Interviewer: The target is a minor capsid protein: MIQDYFVNECKAAYPELEWSVDYYEGAGNKGVVYLEQGDPPENYDVGWRYPYYMFFIRSEDFYRAEQIAYSIFERFNKRLKERFTTTDGQVYDIIFIEASSDVNRLGVREGCMEYTVNFKATLQKIQ

The starting minibinder is: SRRREARRVVRANFPEPEFAEFAVDFILDTLEHSGDEPLPPAARERRILEIARPLRRIWLLLQ

A model of the two together, with the target as the first chain:
């Protein structure tokens, strides 16, 4: 899954958060990358896909939560052409990654400050 | 050469000559991995332009 491209890097960069794909369980300091509905292909024959990805993060250290959210924004925004192989062996070119909105602060819940960071990716599957 | 063809088509259809230099390798890679049938010249040029249009938006964001 392409979410692993994001999660693999975030595990290294923000190890104080427990990282997962598409859901999380329990309380505490979490990071999650969700696949959301993307834009339709612009043209059938080009073979590009435009999925959206939402990062959700939460931390009991409110200052650190803010630092991580903005760091994620700066880290992934405007990335160009990287090749990624999923765990099941599918190869993609990640042609471009762009923020689809500013960092969104959700507020405090269960002792943690929560944020989302949203991206649009442009992908081509390589076969 | 296919590179020269792609550069020529992009330069003829987009105002910034620097954009063609950015786009050509993306276009060639995309064509190699999208369809496997030979295309007539007009259809191939159309395909090049279909790839170039979203690339121009990306290139403009990077300026």
């Amino acid at each position: 899954m392409i979410q692993d491209y994001f999660v693999n890097e975030c595990k290294a960069a923000y190890p104080e958060l427990e990282w997962s794909v598409d859901y999380y369980e329990g309380a505490g300091n979490k990071g999650v990358v969700y696949l959301e509905q993307g834009d339709p292909p612009e043209n059938y024959d080009v073979g590009w896909r435009y999925p959206y990805y939402m990062f959700f993060i939460r931390s009991e250290d409110f200052y650190r939560a803010e630092q991580i959210a903005y760091s994620i924004f700066e880290r992934f925004n405007k990335r160009l052409k990287e090749r990624f192989t999923t765990t099941d062996g599918q190869v993609y070119d990640i042609i471009f990654i762009e923020a689809s909105s500013d960092v969104n602060r959700l507020g405090v819940r269960e002792g943690c400050m929560e944020y989302t960071v949203n991206f649009k990716a442009t992908l081509q599957k390589i076969q | 050469s296919r590179r020269r063809e792609a550069r020529r088509v992009v330069r003829a259809n987009f105002p910034e000559p620097e954009f063609a230099e950015f786009a050509v390798d993306f276009i060639l890679d995309t064509l190699e991995h999208s369809g496997d049938e030979p295309l007539p010249p007009a259809a191939r040029e159309r395909r090049i332009l279909e790839i170039a249009r979203p690339l121009r938006r990306i290139w403009l964001l990077l300026q």

Designer: All structures here, and all verdicts on binding, are computed rather than measured.

Interviewer: What does F14Y do to the binder?

Designer: It scores level with the starting design, which remains our template. Position 14 lies in a loop, where neither ring makes lasting contact with the target.

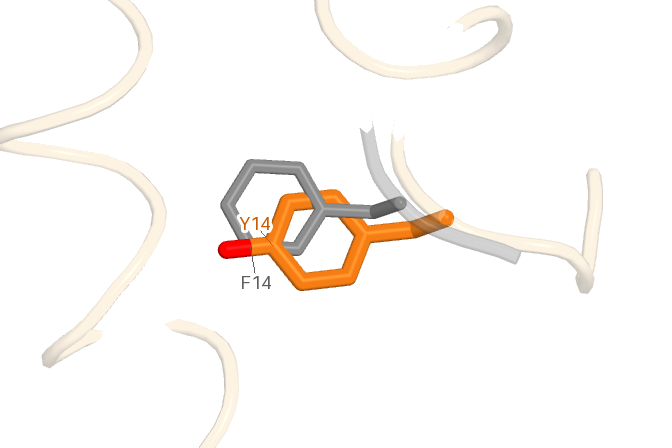
F14Y is shown with the old side chain gray and the new one orange; target residues, blue in close-ups, are too distant to appear. Each close-up shows one of several predicted models, with close polar atoms joined by dashes; the description keeps to bonds found in a majority of the models.

Interviewer: And F22M with L55F?

Designer: This mutant is expected to be a far weaker binder. In the template, F22 on helix 2 rests against target L80, and L55 on helix 3 against target W48. The mutant cannot be placed reliably on the target, and neither change can be blamed alone.

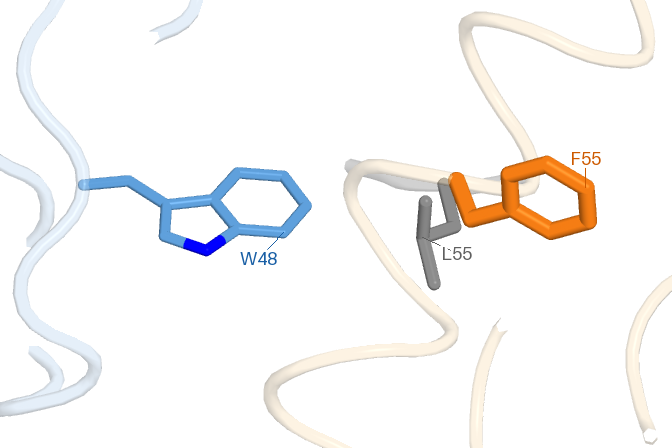
L55F is shown beside target W48.

Interviewer: What about D29E?

Designer: The predicted effect is neutral. On helix 2, D29 forms a salt bridge with target K81. The longer glutamate keeps it and reaches target R83 too, but sits near the target's negative D93, which may cancel the gain.

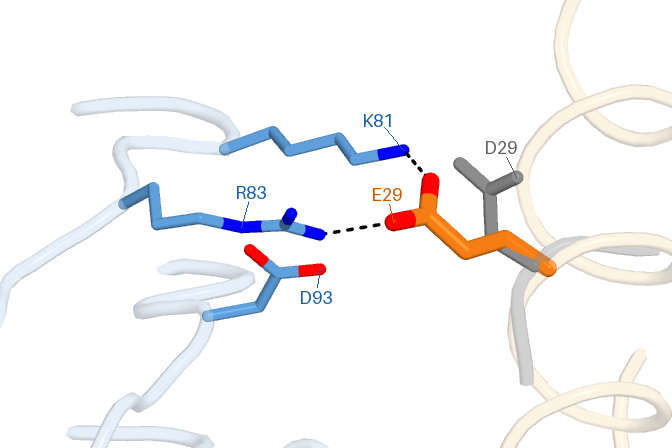
D29E is shown with target K81, R83 and D93.

Interviewer: How do T30Q and P54H fare together?

Designer: They score below the template. On helix 2, Q30 still hydrogen-bonds to target W48 and Q124, but loses threonine's packing and backbone hydrogen bond with Q124. On helix 3, H54 keeps proline's contact with W48 and adds target E42 and Y50. Binder R53 gains a salt bridge to E42, while binder F22 leaves target L80. The new contacts apparently don't repay the losses.

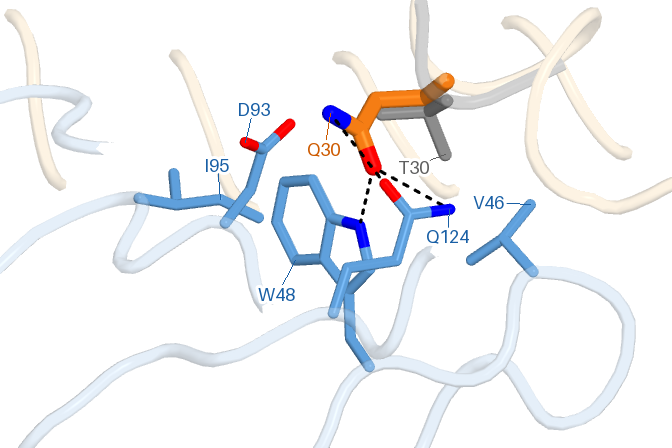
T30Q is shown among target V46, W48 and Q124.

Interviewer: And R53L?

Designer: It makes no appreciable predicted difference. Neither side chain at this helix 3 position engages the target steadily. Binder I51 loses contact with target W48, at no evident cost.

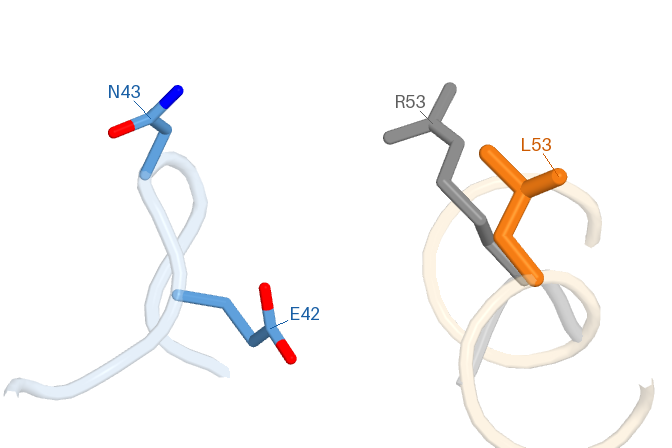
R53L is shown near target E42 and N43.

Interviewer: What happens with F26Y?

Designer: The modelled interface deteriorates. F26, on helix 2, nestles against target L80, K81 and I95. Tyrosine loses L80, and binder I51 again parts from target W48. The added hydroxyl may be unwelcome on this largely nonpolar patch.

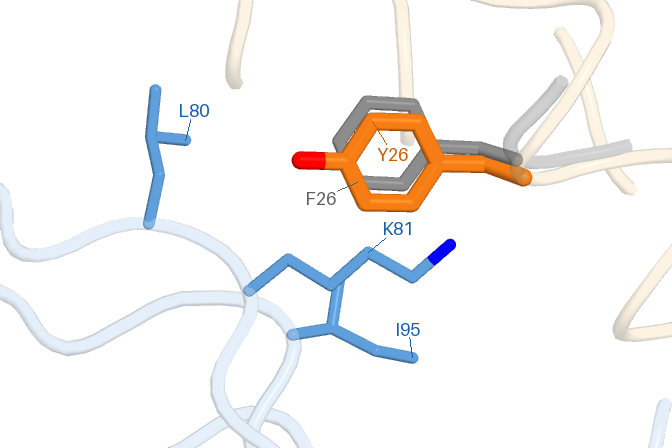
F26Y is shown with target L80, K81 and I95.

Interviewer: Suppose D29E is combined with L55Q?

Designer: That is expected to hurt greatly. No dependable binding arrangement emerges, so I can't trace the former contacts with target K81 and W48. Since D29E alone is neutral, suspicion falls on L55Q.

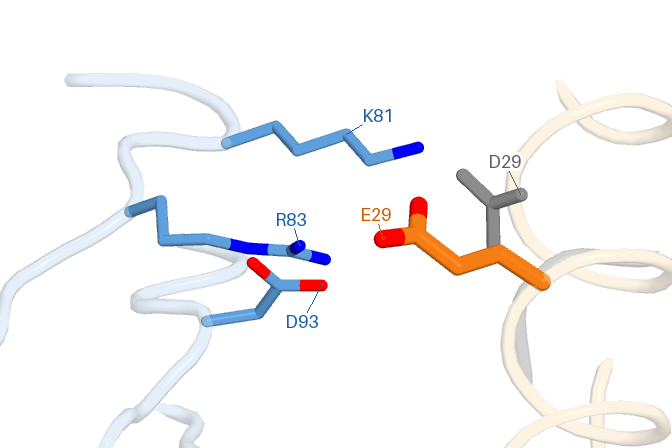
D29E is shown near target K81, R83 and D93, with the mutant laid onto the template's pose.

Interviewer: And L55Q alone?

Designer: It also scores far below the template, again without a reliable placement, so this change suffices for the damage. Leucine offers target W48 a hydrophobic partner, which polar glutamine probably cannot replace.

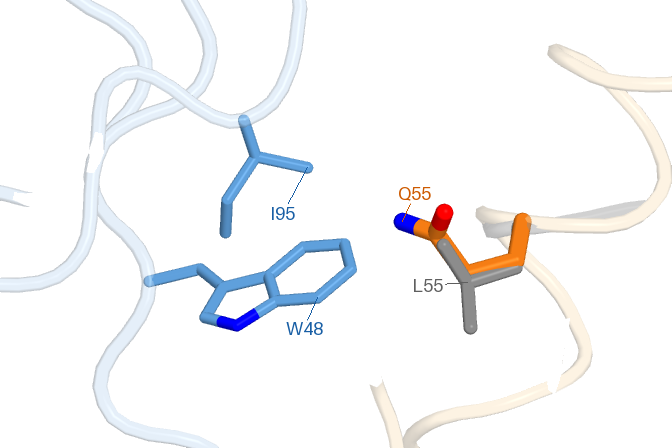
L55Q is shown near target W48 and I95, with the mutant superimposed on the template's pose.

Interviewer: What does H33N do?

Designer: The modelled interface improves, and this mutant becomes the template. On helix 2, histidine leans against target I126. Asparagine preserves that contact and adds a hydrogen bond to target D93. Its amide is a good donor for a carboxylate, which plausibly explains the gain.

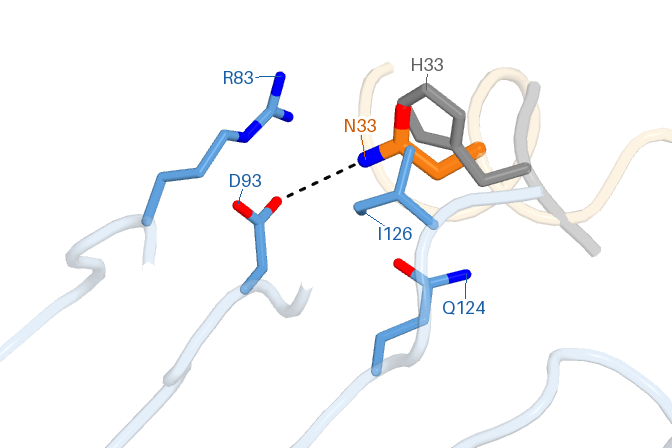
H33N is shown with target R83, D93, Q124 and I126.

Interviewer: How about I58L?

Designer: The predicted effect is strongly negative. Both isomers touch target F96 from helix 3, so the contacts don't explain it. The position of the side chain's branch may matter to the fit.

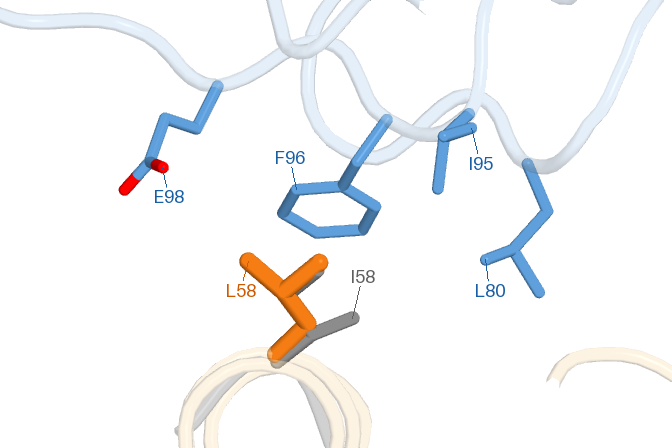
I58L is shown among target L80, I95, F96 and E98.

Interviewer: And P54N with L55I?

Designer: The pair scores about the same as the template and isn't kept. Both positions still meet target W48. Isoleucine presumably preserves the aliphatic surface at 55 that glutamine takes away.

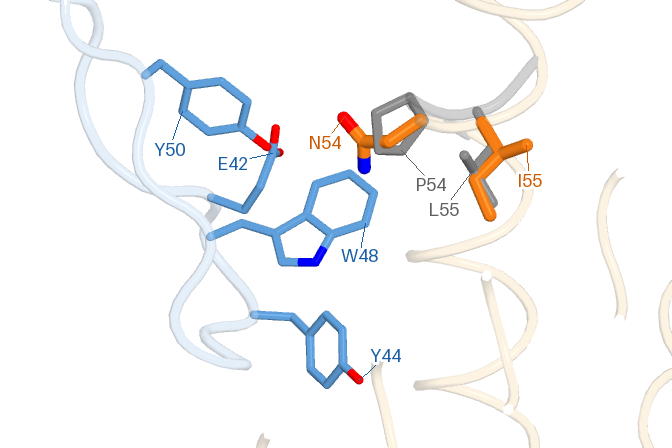
P54N and L55I are shown with target E42, Y44, W48 and Y50.

Interviewer: What about S34T?

Designer: It is expected neither to help nor to hurt. The helix 2 serine lies against target V46, whereas threonine only grazes target D45, V46 and Q124. The extra methyl seems to find nothing useful.

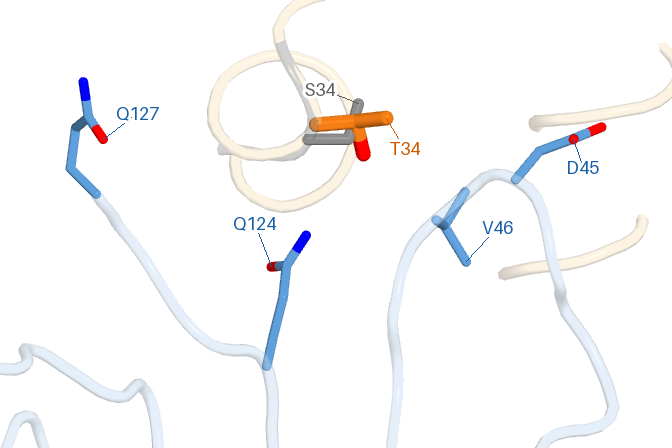
S34T is shown near target D45, V46 and Q124.

Interviewer: And N33H together with R56Y?

Designer: This mutant is expected to be a weaker binder. Histidine retains target I126 but gives up the hydrogen bond to target D93. Position 56, on helix 3, has no stable contact either way. Given the result for H33N alone, the reversal is the likely cause.

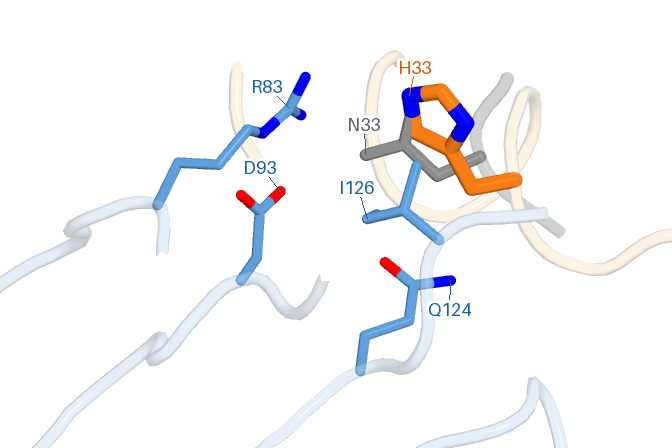
N33H is shown with target D93 and I126.

Interviewer: What comes of P54A?

Designer: It scores above the template and is carried forward alongside N33. Both residues touch target W48, so contacts alone offer no explanation. Alanine may steady helix 3, since it favors helices far more than proline or the asparagine tried earlier.

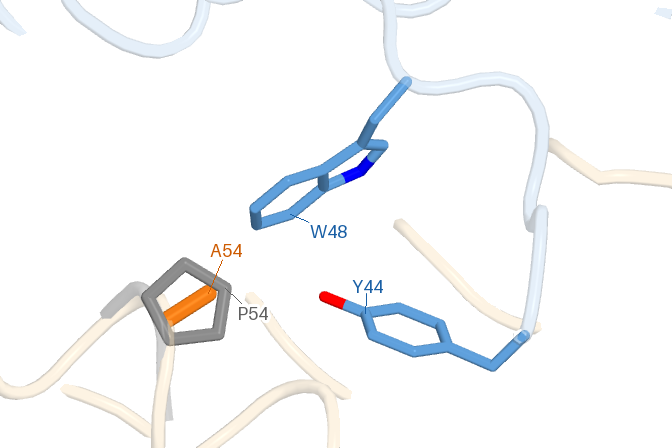
P54A is shown beside target Y44 and W48.

Interviewer: And T30W?

Designer: The modelled interface deteriorates sharply. Threonine fits against target V46 and W48, with a backbone hydrogen bond to target Q124. Tryptophan touches these residues but bonds to the V46 backbone instead. Meanwhile binder N33 loses its bond to target D93, and binder R47 leaves target Y44 and V46. The large ring probably displaces its neighbors.

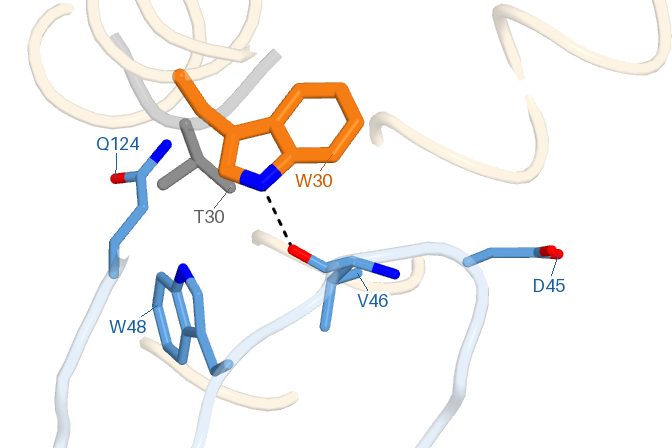
T30W is shown among target D45, V46, W48 and Q124.

Interviewer: How do L55V and L61V fare?

Designer: Their predicted effect is positive, and both enter the template. V55 keeps the contact with target W48. Further along helix 3, V61 exchanges leucine's backbone hydrogen bond to target K78 for contact with target F96. Binder I58 now reaches W48 as binder I51 leaves it, and binder R57 loses its salt bridge to target E98. Compact valines may seat the helix better against these rings, though neither change can take the credit alone.

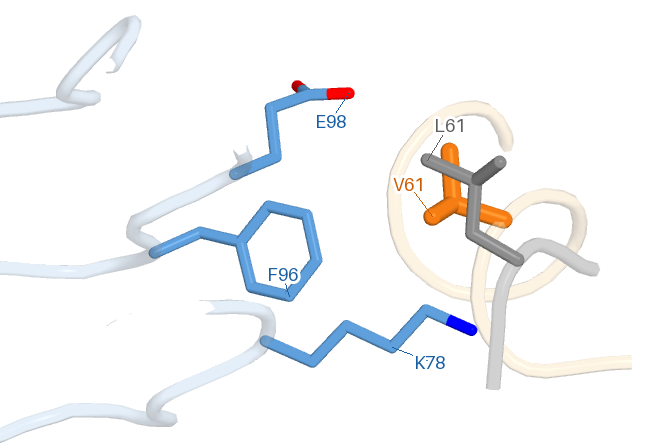
L61V is shown with target K78, F96 and E98.

Interviewer: What does S34D do?

Designer: It is expected to hurt. Serine brushes target Q124 and Q127, while aspartate finds no steady partner. Binder T30 loses its packing against target W48 and its backbone bond to Q124. Binder N33 switches from target D93 to the backbone of target K125 and Q127. The new charge may unsettle this polar network.

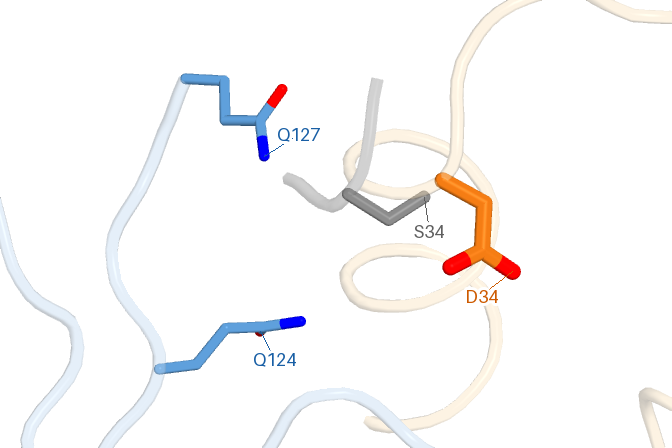
S34D is shown near target Q124 and Q127.

Interviewer: And D29W with I58F?

Designer: Together they score far below the template. W29 touches target K81 and hydrogen-bonds to target D93, but sacrifices the K81 salt bridge. F58 keeps target W48 and F96 and adds I95 and T122. Binder D25, F26 and I51 gain contacts, yet binder V55 loses W48, and binder N33 loses a backbone hydrogen bond with target Q127. Added bulk may distort the fit, through either change or both.

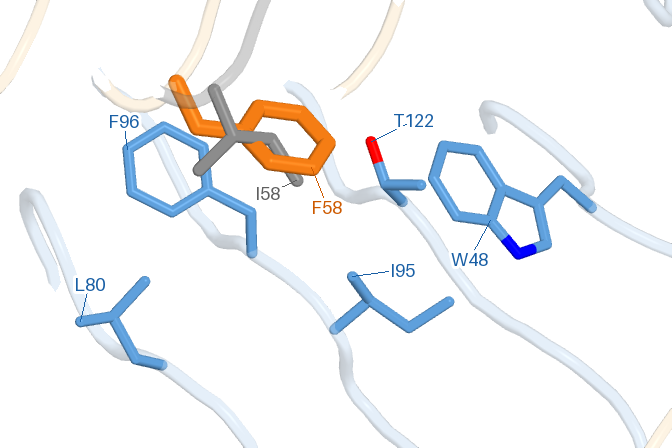
I58F is shown among target W48, I95, F96 and T122.

Interviewer: What about I58L on the present template?

Designer: It is expected to be a weaker binder here too. Leucine retains isoleucine's contacts with target W48 and F96, and binder R57 even regains its salt bridge to target E98. The contacts again leave the loss unexplained, suggesting a preference for isoleucine's shape.

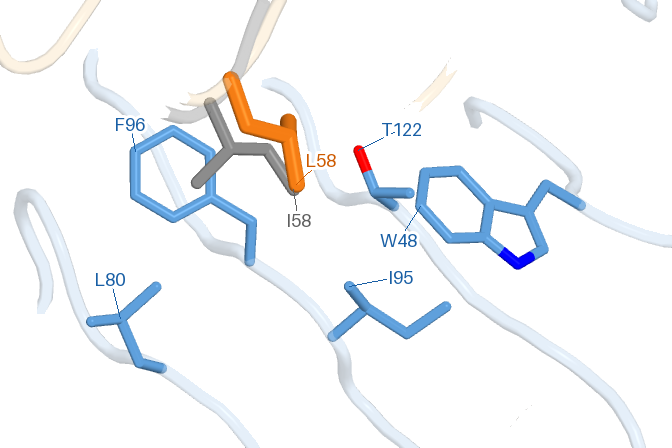
I58L is shown with target W48, I95 and F96.

Interviewer: Which design comes out best overall?

Designer: The one carrying H33N, P54A, L55V and L61V. It scores far above the start, and its interface is predicted with confidence: SRRREARRVVRANFPEPEFAEFAVDFILDTLENSGDEPLPPAARERRILEIARAVRRIWLVLQ

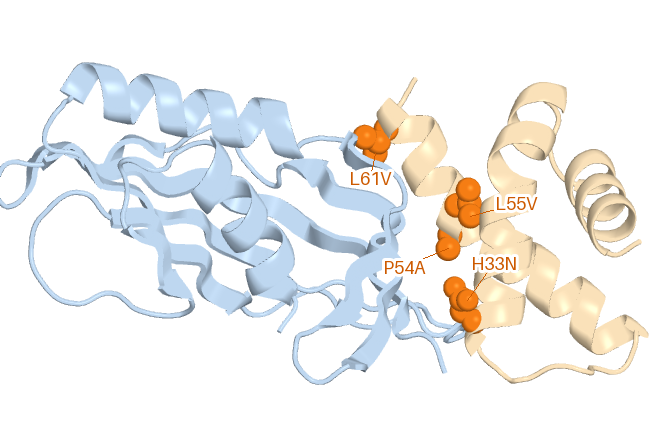
The final complex is shown with the target pale blue, the binder pale orange and the side chains that differ from the start as orange spheres.

Interviewer: So what does this target want from a binder?

Designer: On helix 3, the predictions favor compact nonpolar side chains against the target's aromatic rings: A54 and V55 at W48, V61 at F96, and I58 spanning both. Around them, binder L62 meets target K78, L80 and F96, binder I51 meets target V46, and binder R47 and E50 lie against target Y44.

On helix 2, they favor phenylalanine at 26 against target I95, an acidic residue at 29 for target K81, threonine at 30 to hydrogen-bond with target W48 and Q124, and asparagine at 33 for target D93.

They disfavor tyrosine at 26, tryptophan at 30, aspartate at 34, glutamine at 55 and leucine at 58. Aromatics at 29, 55 and 58 are also suspect, although that evidence comes only from paired changes. Across this site, a close fit appears to count for more than added bulk.